Designing a minibinder against a YdeI/OmpD-associated family protein

The target is a YdeI/OmpD-associated family protein from a Saprospiraceae bacterium.

Target sequence: MKDLLFFEDRSAFYDFMAGQDRNQQEIWIGFHKVHTGKPSITWQDLVDVCLCTGWIDGKRMTIDVDRWKIRITPRRPGSIWSRVNLKRYAELDRQGLVLTAGRAAFNERREETEDRQAIMKGSRSLDGPYLDQIQQVPAAWNFYQTMSISKRRLSTHWILSAKREDTRQRRLERFINFAAAGQYIPELQV

Starting binder sequence: MSELEKRLEEIKSLVRIAIFIFEDEEEYDMFEFILDELENRSQVNDYLLDQVEDVLENYGFYLD

Co-folded model of the target and the binder:
């Protein structure tokens, strides 16, 4: 059973989190969507308070048309910190806002290796069966070959990011149909 | 348009693309949440945009 808590005030959220036992597995924090006009702490407030108290934000879920929830969990020993979070931690520490639990989490971190794992997620290429299907439609293949590297990469990312093969095939079919007409997928254009 | 506003609009465009790409995936709610936060113009600053860009890069989206 999970408690869902809303905070309008960053200081109230800070004080609440300062009193939490890091042995808890998770807390869910509610947010009102912008269109409601109802006050909520910001995502930045949530991240800052988590840094100060040794927690990390994770999974986001819509509750309904008016509300979100975000799961926060204690940072584990050996966790890797993003460059953005390291910079913000240092700023919060200079302000005297980092509590003992936050400092402990920082001290227990593992430094990120020079291996840029996140960059490699987006570098996948169409191969094998997918490329074969494009090649079987000459107009689509001709268009594909004229596409910039950036647009090929984005189209590849769109097709391959679907977890289900039937979805990947529907996306590929839509790509081929637009490409055969000499067009990019409209939703992928900036 | 200010440098911050230009950066905001570029990042919002990438977030909208991510929402489209992750349609029907669990990541959809994450990018929808981020877009909602970016629509709150009074809270937009470089720290927020750095956070969003970091998320985008983790999923293979880059500003130029």
């Amino acid at each position: 059973m999970k408690d869902l808590l809303f905070f309008e005030d960053r200081s109230a959220f800070y004080d609440f989190m300062a009193g939490q036992d890091r042995n808890q597995q998770e807390i869910w924090i509610g947010f009102h969507k912008v269109h409601t006009g109802k006050p909520s702490i910001t995502w930045q407030d949530l991240v800052d308070v988590c840094l100060c108290t040794g927690w990390i934000d994770g999974k986001r879920m819509t509750i309904d048309v008016d509300r979100w929830k975000i799961r926060i969990t204690p940072r584990r020993p050996g966790s890797i910190w993003s460059r953005v979070n390291l910079k913000r931690y240092a700023e919060l520490d200079r302000q005297g806002l980092v509590l003992t639990a936050g400092r402990a989490a920082f001290n227990e971190r593992r430094e990120e290796t020079e291996d840029r794992q996140a960059i490699m997620k987006g570098s996948r290429s169409l191969d094998g069966p997918y490329l074969d299907q494009i090649q079987q439609v000459p107009a689509a293949w001709n268009f594909y070959q004229t596409m910039s590297i950036s647009k090929r990469r984005l189209s590849t990312h769109w097709i391959l990011s679907a977890k289900r093969e039937d979805t990947r095939q529907r996306r590929l079919e839509r790509f081929i149909n637009f490409a055969a007409a000499g067009q990019y997928i409209p939703e992928l254009q900036v | 348009m200010s440098e911050l506003e230009k950066r905001l609009e570029e990042i919002k465009s990438l977030v909208r693309i991510a929402i489209f790409i992750f349609e029907d995936e669990e990541e959809y709610d994450m990018f929808e949440f981020i877009l909602d936060e970016l629509e709150n113009r009074s809270q937009v600053n470089d720290y927020l945009l750095d956070q969003v860009e970091d998320v985008l890069e983790n999923y293979g989206f880059y500003l130029d």

Every structure and outcome here comes from computational prediction, and none from an experiment.

1. The variant with E to R at position 57 is predicted to engage the target about as strongly as the starting design, our first reference. Binder E57, on helix 3, has no stable contact, and arginine puts a positive charge near the target's R83. Any repulsion seems to cost little, and E57 stays.

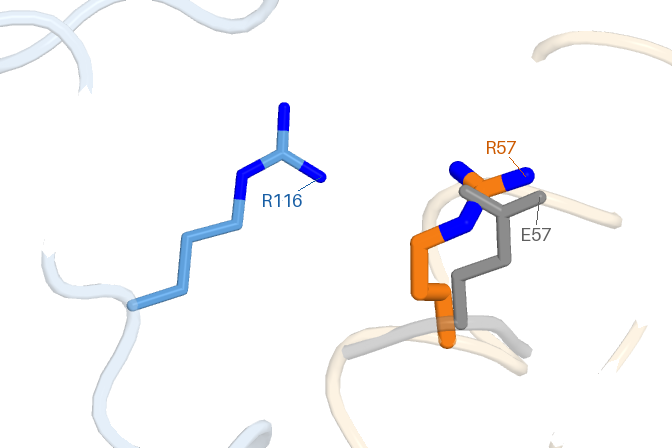
E to R at position 57 with target R116, showing the old side chain in gray, the new one in orange and the target in blue. In every panel, a dashed line is a polar contact in that particular model; the description keeps to bonds found in a majority of the models.

2. The binder bearing E to D at position 25, F to M at position 33 and F to A at position 61 is predicted to stick far worse than the reference. On helix 2, binder F33 nestles among target F31, W43, R60, W68 and I70, whereas methionine reaches only R60 and W68. In the binder's loops, D25 loses a hydrogen bond to the backbone of target K163, and A61 keeps target L154 but loses H157. Underfilling the aromatic pocket around position 33 is a plausible cause, though the changes are not separated. None is kept.

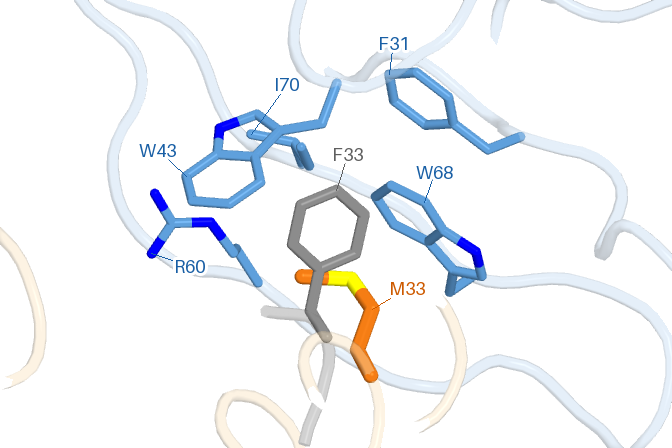
F to M at position 33, with target F31, W43, R60, W68 and I70.

3. Changing D to E at position 36 produces predicted binding roughly equivalent to the reference. The longer acid on helix 2 still lies against target K33 and V34 and hydrogen bonds to the V34 backbone, but gives up its packing and hydrogen bond with target W68. A new bond from binder R41 to the backbone of target H32 may compensate. D36 stays.

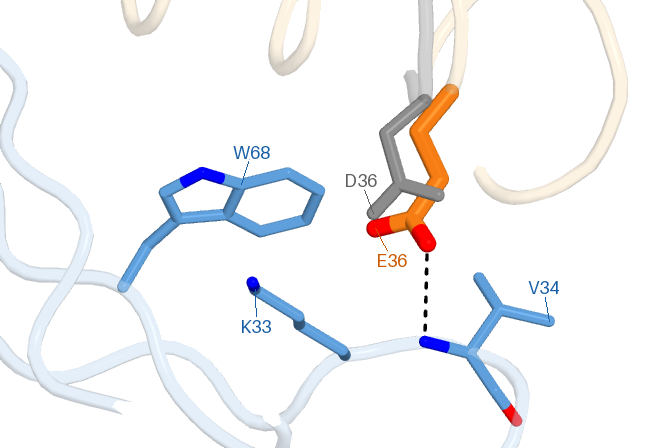
D to E at position 36, beside target K33, V34 and W68.

4. The variant with E to Q at position 37 engages the target more strongly than the reference in the prediction. Both residues, on helix 2, rest against target W43 and hydrogen bond to its backbone. A neutral amide may be cheaper than a charged carboxylate to shield from water beside that ring. Elsewhere, binder I17 gains target V190, binder Q43 gains a backbone hydrogen bond to target Q44, and binder D29 loses its packing against target T62. This becomes the reference.

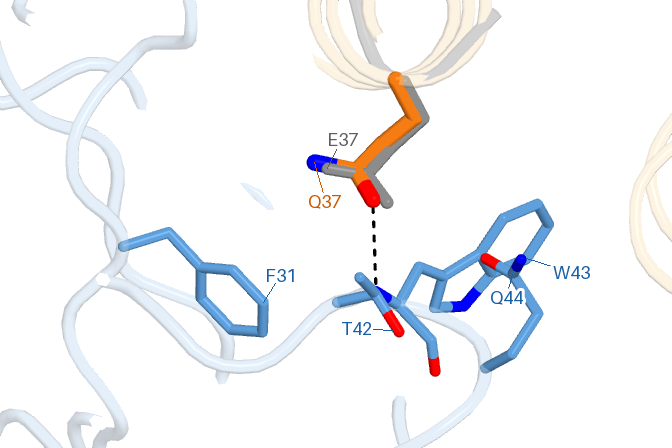
E to Q at position 37, with target F31, T42, W43 and Q44.

5. With Q to M at position 37, the binder is expected to stick worse than the reference. Methionine still touches target W43, but the hydrogen bond to its backbone is gone. This probably leaves a polar backbone group beside a greasy side chain with nothing gained in return. Q37 stays.

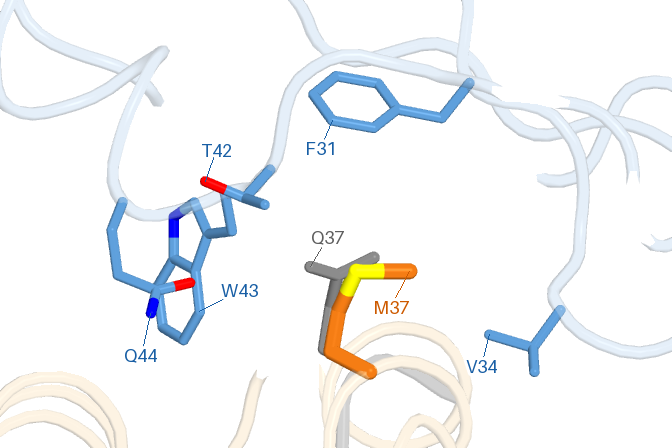
Q to M at position 37, with target F31, V34, T42, W43 and Q44.

6. Changing Q to H at position 43 gives computed binding on a par with the reference. This binder loop residue keeps its contact with target T42 and its hydrogen bond to target Q44. That bond uses the binder's backbone, which may explain the tolerance. The change is not carried forward.

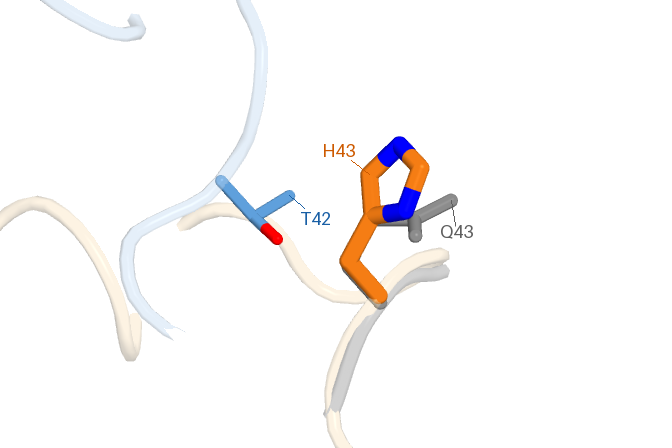
Q to H at position 43, next to target T42.

7. The variant with F to I at position 33, Y to P at position 47 and D to N at position 50 is predicted to engage the target far less strongly than the reference. Isoleucine picks up target M61 but loses F31, W43 and I70, and nearby binder D29 loses its hydrogen bonds to target T62. On helix 3, proline gives up tyrosine's hydrogen bond to target D48 and its packing against D48 and V84. Binder N50 still touches target V84. Losing the aromatic rings is the likeliest explanation, and the reference stands.

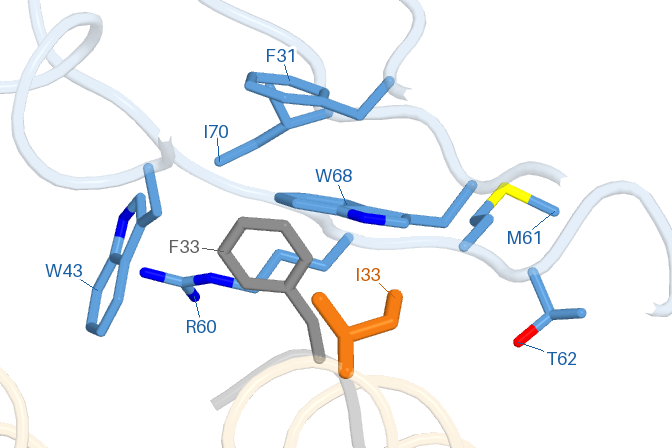
F to I at position 33, among target F31, W43, R60, M61, W68 and I70.

8. The binder bearing F to L at position 22, D to L at position 29 and F to L at position 33 sticks far worse than the reference in the model. L22 loses only glancing contacts, but L29 gives up target M61 and the hydrogen bonds to T62, which a hydrocarbon side chain cannot make. L33 reaches only target R60 and W68, suggesting that hydrophobicity alone cannot replace a broad, flat ring. All three are dropped.

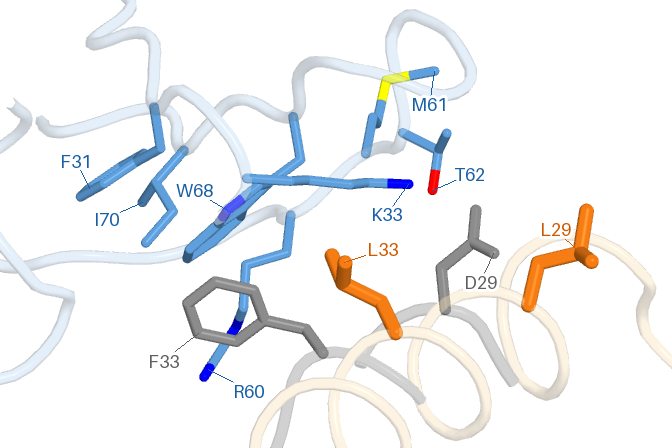
F to L at position 33 and D to L at position 29, with target F31, R60, M61, T62, W68 and I70.

9. Together, I to M at position 17, I to T at position 34 and F to D at position 61 produce looser predicted binding than the reference. Binder position 17 loses target L154, L188 and V190, and position 34 loses target W43. D61 trades target L154 and H157 for a hydrogen bond to S125. The binder also shifts, taking its F20 off target W158, E187 and L188. These largely hydrophobic contacts probably help seat it, although no single change can be blamed. None is kept.

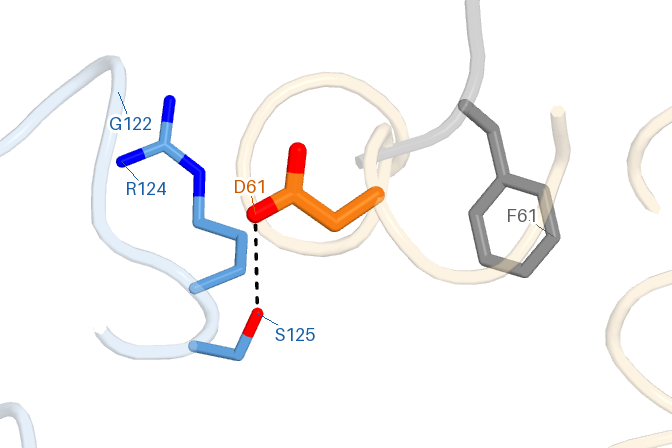
F to D at position 61, with the old binder overlaid on the new pose beside target G122, R124 and S125.

10. The variant with Q to H at position 37 is computed to engage the target less strongly than the reference. Histidine keeps both the packing against target W43 and the hydrogen bond to its backbone, and even adds target F31. The contacts do not explain the loss. Q37 stays.

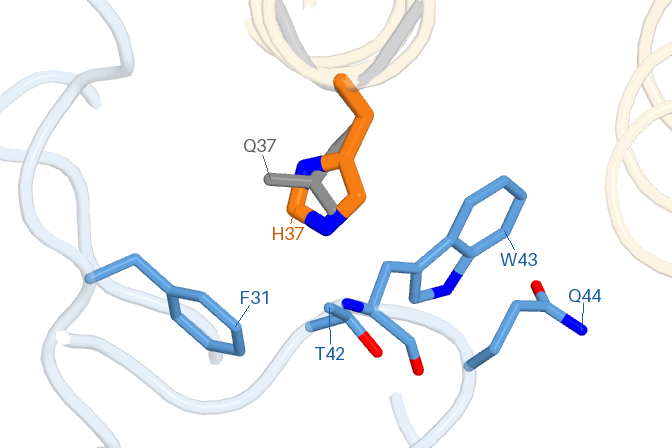
Q to H at position 37, near target F31, T42, W43 and Q44.

11. The binder carrying F to M at position 22, D to Q at position 36 and G to V at position 60 is predicted to stick far worse than the reference. Q36 keeps target W68 but loses K33 and V34, including the backbone hydrogen bond. M22 has no lasting contact, while V60 gains packing and a backbone hydrogen bond with target H157. The pose moves, pulling binder F20 and I21 off target W158. Losing the acid at 36 or the flexible loop glycine could each contribute. The reference is unchanged.

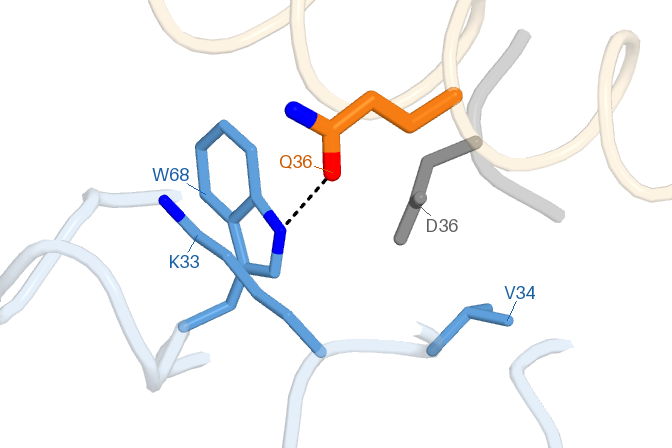
D to Q at position 36, with target K33, V34 and W68.

12. Combining S to T at position 2, E to K at position 23 and D to E at position 54 produces tighter predicted binding than the reference. Loop positions 2 and 23 make no stable contact before or after. On helix 3, binder D54 only leans on target V84, whereas E54 also hydrogen bonds to target S82 and the backbone of R83 and V84. The extra methylene plausibly brings the carboxylate within reach, though it is not tested alone. All three changes enter the reference.

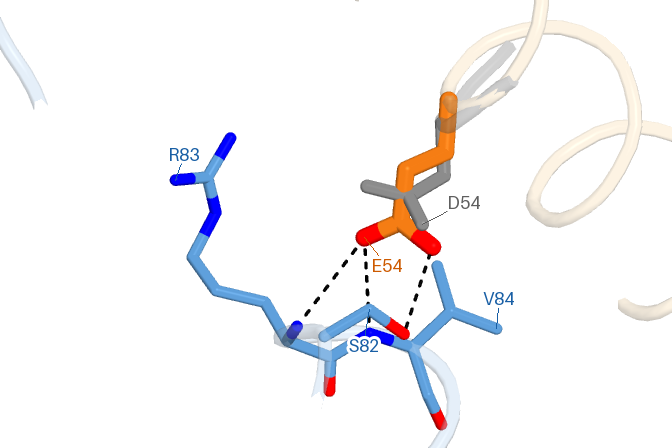
D to E at position 54, with target S82, R83 and V84.

13. The variant with Q to Y at position 51 is predicted to engage the target far less strongly than the reference. On helix 3, glutamine touches only target W43, and tyrosine adds V47 and V84. However, binder Y47 loses target D48 and binder L48 loses target Q44. The bulky ring and its hydroxyl may fit poorly here, disturbing how the helix sits. The change is dropped.

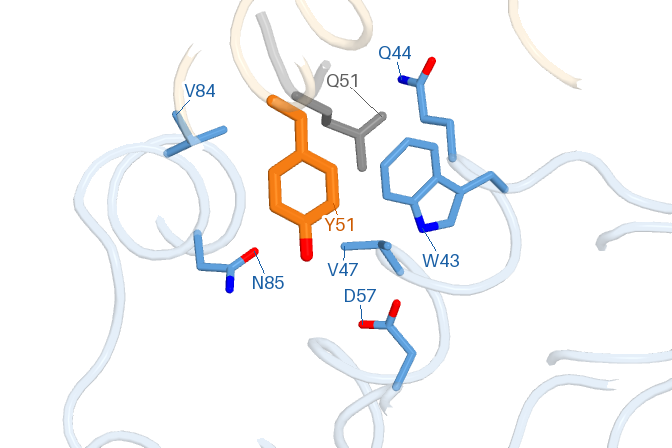
Q to Y at position 51, among target W43, Q44, V47, D57, V84 and N85.

14. With E to D at position 26, the binder is expected to stick about as well as the reference. The shorter acid on helix 2 loses its salt bridge to target K163. That pairing seems to be worth little, as is common when water competes for the charges. E26 stays.

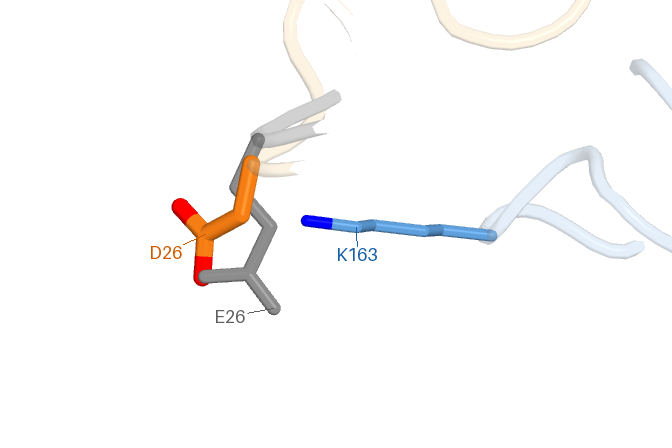
E to D at position 26, with target K163.

15. Changing F to L at position 33, D to N at position 50 and E to D at position 54 gives far looser modelled binding than the reference. Leucine again loses target F31, W43 and I70, and D54 loses the hydrogen bonds to target S82, R83 and V84. N50 settles against target V84. Weakening two separate sites probably explains the drop, and nothing is kept.

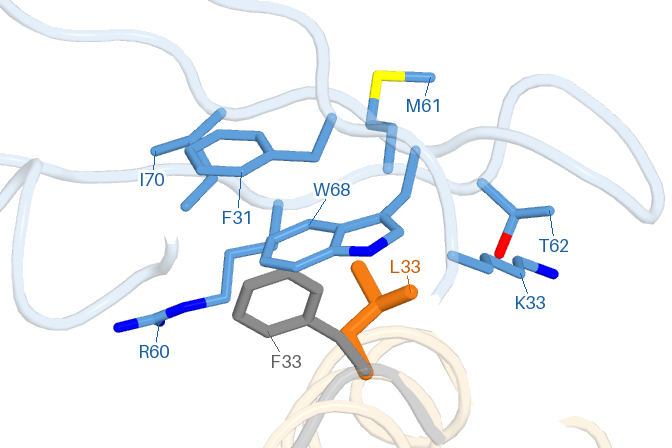
F to L at position 33, with target F31, K33, R60, W68 and I70.

16. The variant with E to A at position 10 is predicted to engage the target about as strongly as the reference. Neither residue, on helix 1, makes a lasting contact, so there is apparently little to gain or lose. E10 stays.

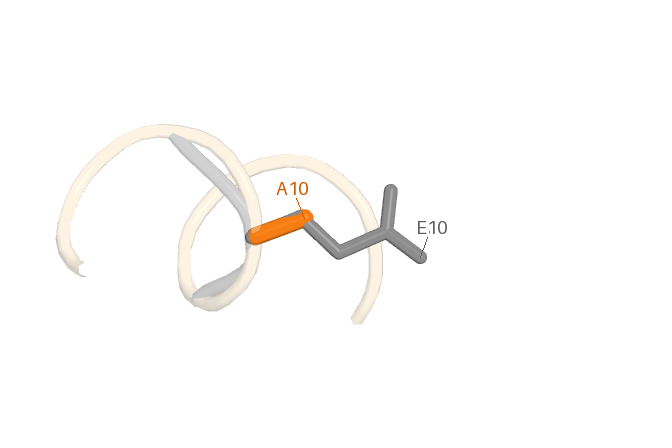
E to A at position 10, with no target residue close enough to draw.

17. The binder bearing I to V at position 34, Q to S at position 37 and Y to W at position 47 is computed to stick about as well as the reference. Valine keeps target W43, while serine only grazes it and loses the backbone hydrogen bond. Tryptophan gives up target D48 but adds W43 and V47, keeping Q44, V84 and R88. Broader packing may offset the lost hydrogen bonds. The reference stands.

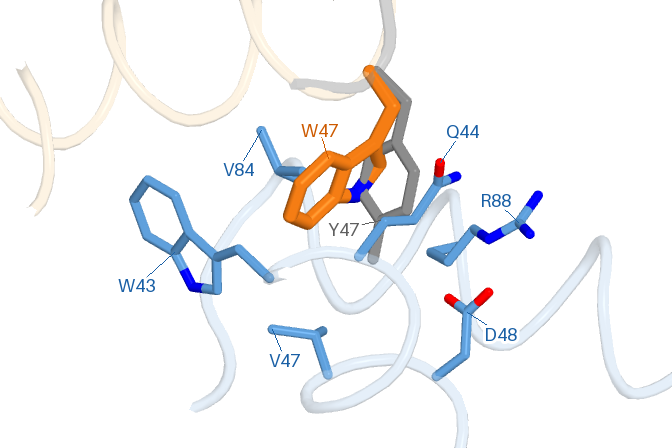
Y to W at position 47, with target W43, Q44, V47, D48, V84 and R88.

18. Together, Q to A at position 43, N to D at position 45 and Q to L at position 51 produce tighter predicted binding than the reference. In the binder's loop, A43 loses target T42, but both it and D45 keep their hydrogen bonds to target Q44. L51 extends its packing from target W43 to Q44, V47 and V84. Leucine plausibly fills this largely nonpolar space without disturbing its neighbors as tyrosine does, though the loop changes may contribute. All three are kept.

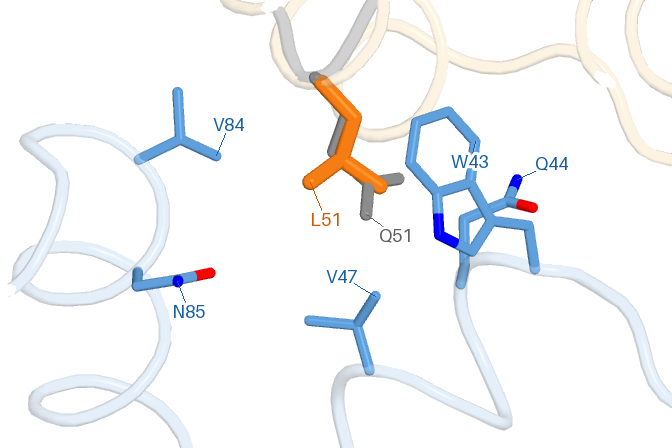
Q to L at position 51, among target W43, Q44, V47, V84 and N85.

Variant 18 is the best overall and is predicted to bind far better than the starting design. It combines the changes from variants 4, 12 and 18.

Final binder sequence: MTELEKRLEEIKSLVRIAIFIFKDEEEYDMFEFILDQLENRSAVDDYLLDLVEEVLENYGFYLD

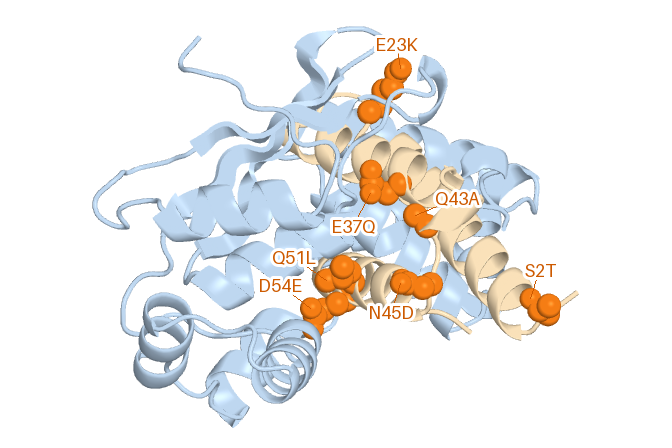
The final complex, with the target in pale blue, the binder in pale orange and side chains that differ from the start as orange spheres.

The predictions favor a binder that surrounds target W43 from helices 2 and 3. That means phenylalanine at binder position 33, a branched hydrophobic residue at 34, an aromatic at 47 and leucine at 51. Every variant replacing F33 fares far worse, although each also carries other changes.

Around this core, they favor polar groups that reach the target's backbone: glutamine at 37 for W43, glutamate at 54 for R83 and V84, an acid at 36 for V34, and probably aspartate at 29 for T62. Binder I17, F20, I21 and F61 cover a second patch around target L154, W158, L188 and V190, and appear best left hydrophobic. Positions 10, 26, 43 and 57 tolerate the changes tried.

The predictions argue against tyrosine at 51, methionine or histidine at 37 and, less directly, a nonaromatic residue at 33. Touching more of the target is not enough, and the favored side chains are those whose size and polarity suit the site.